The target is an HTH marR-type domain-containing protein from bacteria.

Target sequence: MSLRPALSTALDDYVEARRSAEAATRAELRLSDTEVRALLRIRERPGIRPSELRDHLGVTSAGVTTLVDRLVERGLLRRELDTEDRRVNHIHLEVDLDALPWSQLDRFARDLDAAVDGEPVAQSTAFAEMLGRITRSVLAPR

Starting binder sequence: FRISEEQPGEMAAFTPEEYDRLVFTELWDEFERAFLTFDPEETSISEEEYSRRARNLYRLYLALRELAAQ

Every structure and every effect on binding described here is computed, not measured.

The first mutant is Leu36Thr. In the binder's second helix, Leu36 rests against Thr34, Val59 and Gly63 of the target, while its backbone hydrogen-bonds to target Thr60. The mutant is predicted to bind worse than the starting design, so leucine stays. No reliable bound arrangement emerges, which leaves the threonine's contacts unknown. Being shorter and more polar than leucine, it probably covers this largely nonpolar patch less well.

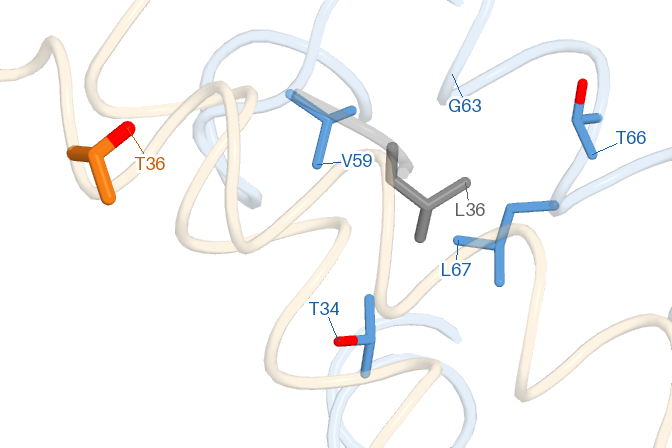
Leu36Thr laid onto the earlier design's pose, with the old side chain gray, the new one orange, and target Thr34, Val59, Gly63, Thr66 and Leu67 blue. In every panel, a dashed line is a polar contact in that particular model; some don't hold up in repeat predictions, and the text doesn't count them.

Phe24Trp/Glu32Thr alters two binder positions. Phe24, in a loop, lies against target Ala27. Glu32, in the second helix, hydrogen-bonds to target Ser32 but sits near the like charge of target Glu35. This pair is also predicted to bind worse than the starting design and is dropped. The mutant cannot be placed on the target with confidence. The larger ring may crowd the loop, or threonine may fail to keep the hydrogen bond, but the two effects cannot be separated.

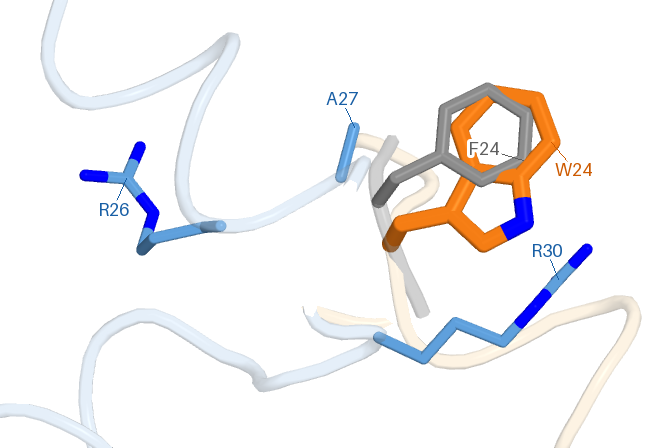
The Phe24Trp mutation beside target Arg26, Ala27 and Arg30.

Val23Asn changes the neighboring loop residue, a valine that nestles against Arg30, Leu31 and Ser32 of the target. Predicted binding is worse, and Val23 is retained. Again the position of the bound mutant is uncertain. A plausible cause is that asparagine puts an amide where a compact hydrocarbon fitted, and taking an amide out of water is costly unless it finds new hydrogen-bond partners.

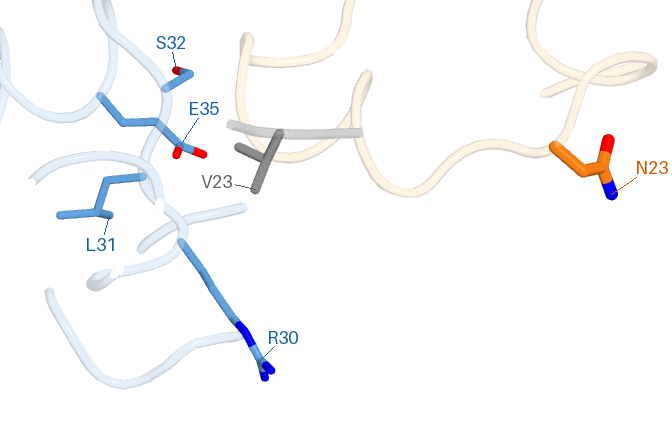
Val23Asn superimposed on the earlier design's pose, with target Arg30, Leu31, Ser32 and Glu35.

Arg33Asn shortens a residue in the binder's second helix that only grazes target Thr34. The mutant is predicted to bind about as well as the starting design, which remains the best design so far. Asn33 makes no lasting contact with the target, and the arginine apparently has little to lose in this setting.

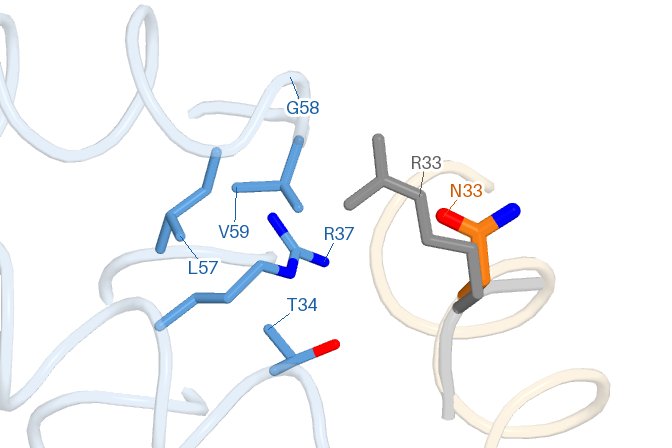
Arg33Asn with target Thr34, Arg37, Leu57, Gly58 and Val59.

Phe24Gly removes the ring that the binder's loop lays against target Ala27. This mutant is predicted to bind far better and becomes the best design so far. Gly24 merely brushes target Arg26, Ala27 and Leu31, so its own contacts do not explain the gain. Losing the ring may let the binder settle more closely against the target helix, or glycine may allow a loop conformation that is strained for other residues. Either reading agrees with the poorer result for the mutant containing Trp24.

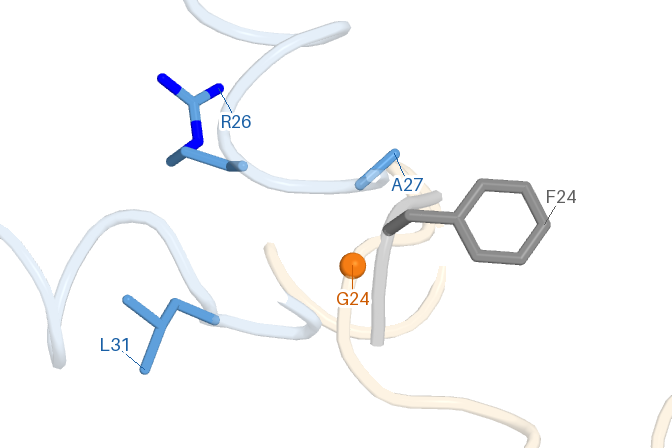
Phe24Gly beside target Arg26, Ala27 and Leu31.

With Gly24 carried forward, Thr37Gly removes a side chain in the second helix that leans on target Val59. The prediction is for worse binding, so Thr37 is kept. Gly37 has only glancing contact with target Val59 and Thr60. Nearby, binder Arg33 moves from the like charge of target Arg37 to a salt bridge with target Asp33, giving up a hydrogen bond to the backbone of target Leu57. In this design, the new pairing seems not to repay the lost packing and hydrogen bond.

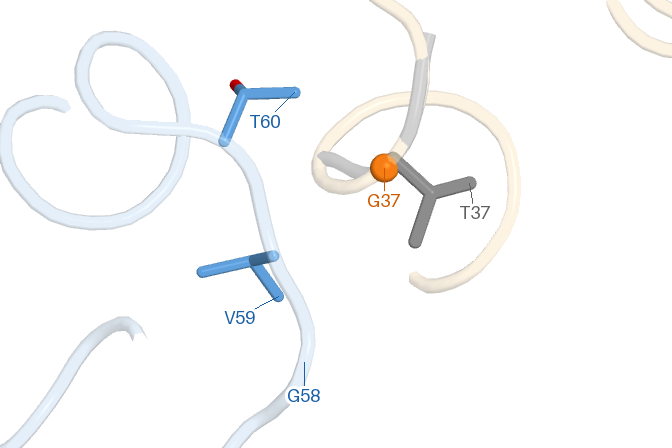
Thr37Gly with target Gly58, Val59 and Thr60.

Arg33Gln exchanges a charged side chain for a neutral one. In the best design so far, binder Arg33 hydrogen-bonds to the backbone of target Leu57 while lying close to target Arg37. Predicted binding is essentially unchanged, and the mutation is not adopted. Gln33 only skims target Thr34 and Arg37. Relief from charge repulsion may roughly cancel the loss of the hydrogen bond.

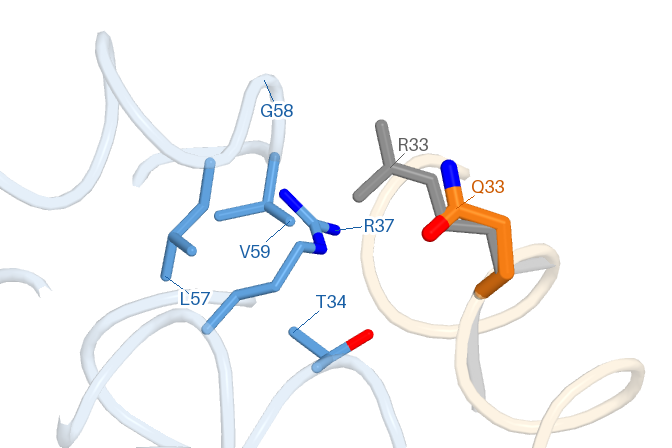
Arg33Gln among target Thr34, Arg37, Leu57, Gly58 and Val59.

Ser44Asp adds a negative charge to a binder loop, at a serine with no persistent target contact. The mutant is predicted to bind neither better nor worse, and serine stays. Aspartate does not engage the target either, which is the likely reason that its charge makes so little difference.

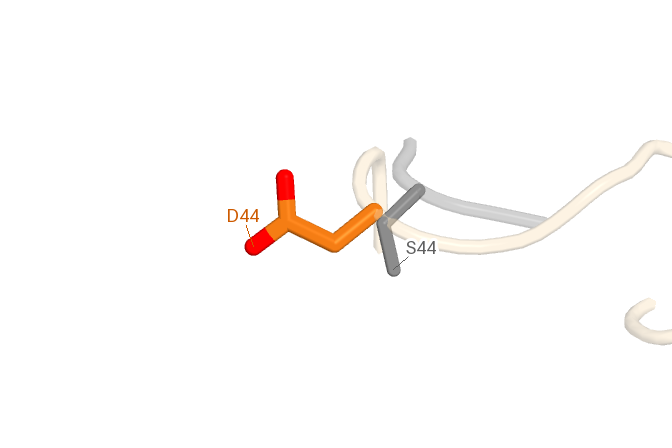
Ser44Asp, with no target residue near enough to be drawn.

Phe38Asn replaces an aromatic residue in the loop just after the binder's second helix, where it lightly touches target Thr60. The mutant is predicted to bind worse and is set aside. Asn38 touches the same threonine just as lightly, so the contacts offer no explanation. The ring might instead help hold this part of the binder in shape.

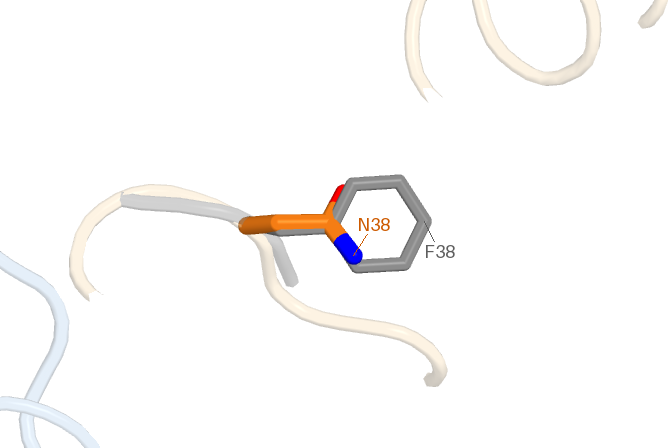
Phe38Asn, with no target residue close enough to appear.

Arg33Gln/Thr37Gly combines two mutations already seen singly. Binder Arg33 bonds to the backbone of target Leu57, near target Arg37, and binder Thr37 rests on target Val59. The double mutant is predicted to bind far worse than the best design so far and is discarded. Gln33 has no stable partner, and Gly37 scarcely reaches target Gly58, Val59 and Thr60. With Thr37Gly alone, the arginine finds a salt bridge that may soften the loss, whereas glutamine cannot form one.

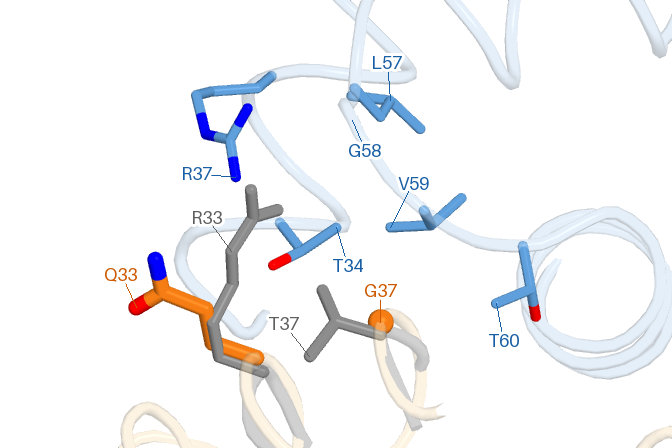
Arg33Gln/Thr37Gly with target Thr34, Arg37 and the stretch from Leu57 to Thr60.

Thr15Tyr/Pro16Asp lies in the binder's first helix, where neither original residue keeps contact with the target. The mutant is predicted to bind better, and both mutations join Gly24 in the best design so far. Tyr15 packs against target Thr66, and Asp16 forms a salt bridge with target Arg70. Binder Tyr19 also gains packing against target Glu35 and Arg74 and a hydrogen bond to the latter, while binder Leu36 loses touch with target Thr34. A large ring and an acid facing an arginine-bearing helix plausibly extend the interface, although neither mutation can be credited alone.

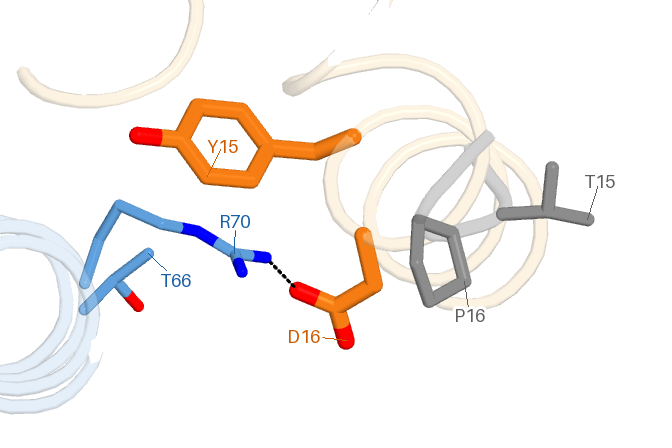
Thr15Tyr/Pro16Asp beside target Thr66 and Arg70, with the old binder laid onto the new pose.

Glu32Asp/Leu36Ala shortens two side chains in the second helix. Binder Glu32 hydrogen-bonds to target Ser32 near target Glu35, and binder Leu36 now lies against target Val59, Gly63, Thr66 and Leu67. Binding is predicted to be worse, and neither mutation is kept. Asp32 hydrogen-bonds to target Ser32 and Thr34. Ala36 preserves the backbone hydrogen bonds to target Thr60, but its packing shrinks to target Val59. Lost nonpolar contact is the likelier cause, in keeping with Leu36Thr, though the aspartate may contribute.

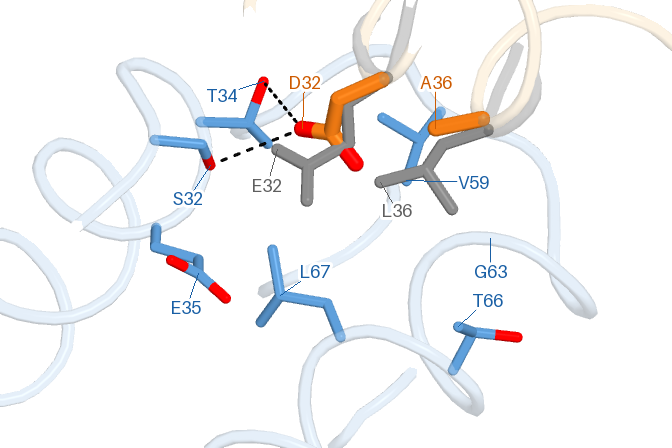
Glu32Asp/Leu36Ala with target Ser32, Thr34, Glu35, Val59, Gly63, Thr66 and Leu67.

Tyr19Met replaces a tyrosine in the first helix that packs against target Glu35, Arg70 and Arg74 and hydrogen-bonds to that glutamate and to Arg74. The mutant is predicted to bind worse, so tyrosine remains. Met19 still lies against target Glu35 and Arg70 but makes neither hydrogen bond. Target Arg70 switches its salt bridge from binder Asp16 to binder Asp20, and binder Glu26 and Asp29 lose their packing against target Ala23 and Ser32, respectively. Tyrosine probably suits this charged site because it offers both a flat packing surface and a hydroxyl group.

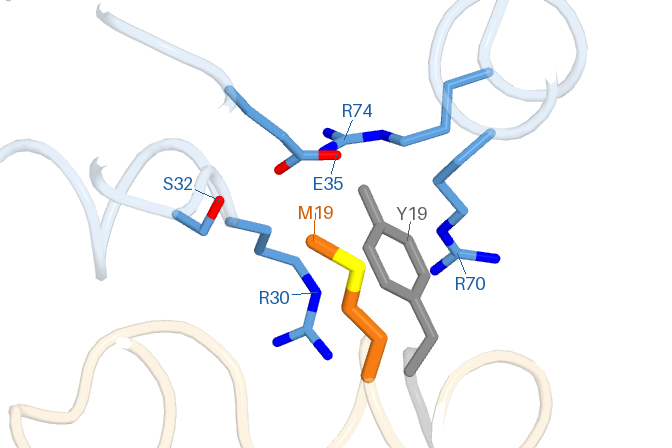
Tyr19Met among target Arg30, Ser32, Glu35, Arg70 and Arg74.

Asp16Gln/Gly24Tyr changes the binder aspartate paired with target Arg70 and the loop glycine that brushes target Ala23, Arg26, Ala27 and Leu31. Worse binding is predicted, and the best design so far stands. Gln16 hydrogen-bonds to target Arg70 in place of the salt bridge, while Tyr24 presses against target Ala27 and Arg30. Added contact is therefore no guarantee of improvement. The result fits the idea that a ring is unwelcome at position 24, but losing the charge at position 16 could also be responsible.

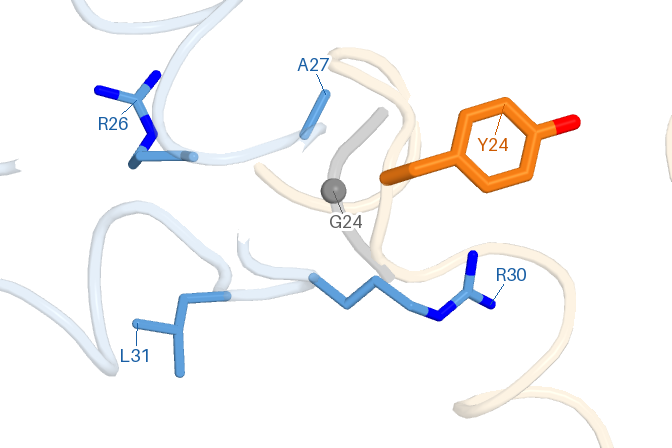
The Gly24Tyr mutation beside target Arg26, Ala27, Arg30 and Leu31.

Thr37Gly is now made in the design that carries Tyr15 and Asp16, where binder Thr37 still rests on target Val59. This time the mutant is predicted to bind about equally well, and it is not carried forward. Gly37 grazes target Gly58, Val59 and Thr60. As before, binder Arg33 leaves target Arg37 and the Leu57 backbone for a salt bridge with target Asp33. These local changes are much like those that accompany the earlier loss, so they do not explain the difference. The added contacts of the first helix may make the binder less dependent on this region.

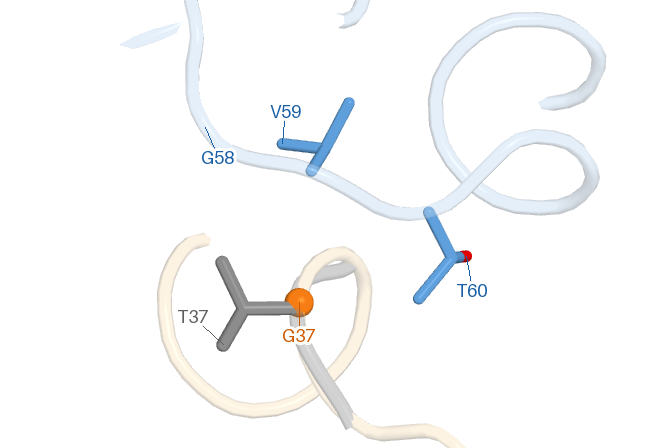
Thr37Gly next to target Gly58, Val59 and Thr60.

Glu18Met/Thr37Gly again removes the threonine lying on target Val59, and also replaces a glutamate in the binder's first helix that has no regular target partner. Predicted binding stays about level with the best design so far, and neither mutation is adopted. Met18 makes no sustained contact, while Gly37 and Arg33 of the binder behave as in the preceding mutant. The comparison suggests that Glu18Met has little effect of its own.

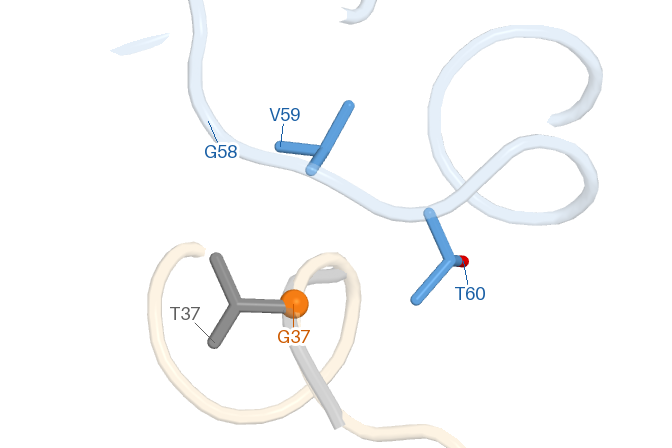
The Thr37Gly mutation with target Gly58, Val59 and Thr60.

Arg33Gln/Thr37Gly is likewise repeated with Tyr15 and Asp16 present. Beforehand, binder Arg33 bonds to the backbone of target Leu57 close to target Arg37, and binder Thr37 contacts target Val59. The mutant is predicted to bind about the same, leaving the best design so far unchanged. Gly37 again only skims target Gly58, Val59 and Thr60, but Gln33 now hydrogen-bonds to target Thr34, Arg37 and the Leu57 backbone. These bonds, perhaps with support from the first helix, may explain why a pair that is very costly in one design is tolerated in another.

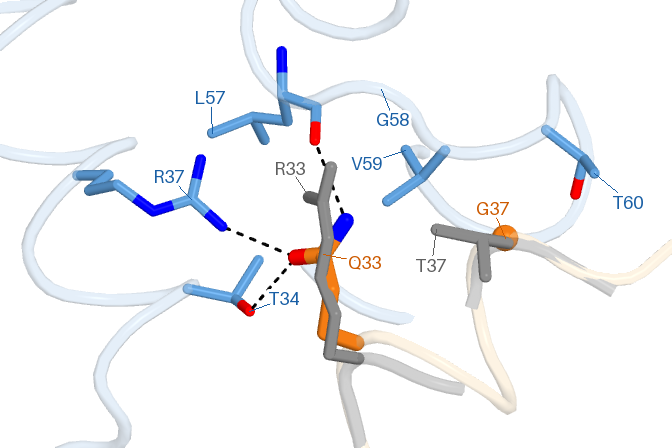
Arg33Gln/Thr37Gly beside target Thr34, Arg37, Leu57, Gly58, Val59 and Thr60.

The best design overall is Thr15Tyr/Pro16Asp/Phe24Gly. It is predicted to bind far better than the starting design, and its interface is modelled with confidence.

Final binder sequence: FRISEEQPGEMAAFYDEEYDRLVGTELWDEFERAFLTFDPEETSISEEEYSRRARNLYRLYLALRELAAQ

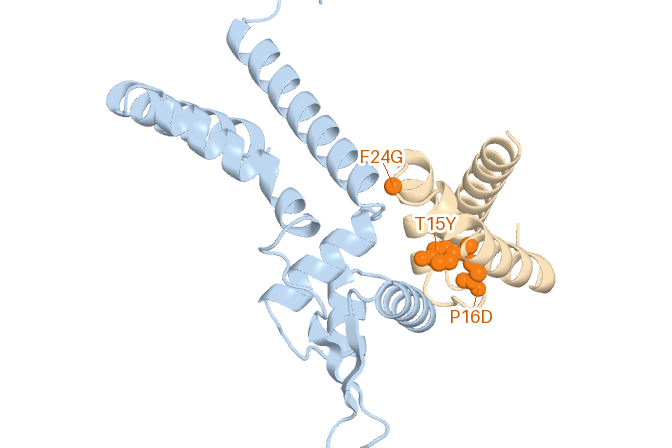
The whole final complex, with the target pale blue, the binder pale orange, and the side chains that differ from the start shown as orange spheres.

Against this target, the predictions favor a binder that combines nonpolar packing with acidic residues facing the target's arginines. In the first helix, they favor Tyr19, whose ring and hydroxyl engage target Glu35, Arg70 and Arg74, together with the pair of Tyr15 against target Thr66 and Asp16 opposite target Arg70. In the loop, they favor the compact, nonpolar Val23 against target Arg30, Leu31 and Ser32, and above all glycine at position 24. In the second helix, they favor leucine at position 36, long enough to span target Val59, Gly63, Thr66 and Leu67 while its backbone bonds to target Thr60. Binder Asp20, Glu26 and Asp29 form modelled salt bridges with target Arg30, Arg19 and Arg26, respectively, and binder Glu32 hydrogen-bonds to target Ser32, although no mutant isolates the value of these residues.

The predictions disfavor asparagine at binder positions 23 and 38, methionine at 19, a shorter side chain at 36 and an aromatic ring at 24, with part of the evidence for the last two coming from double mutants. Positions 18 and 44 tolerate the mutations tried, as does position 33 when changed alone. Thr37 appears dispensable only once Tyr15 and Asp16 are present, so without that pair it is best kept, especially if Arg33 is also replaced.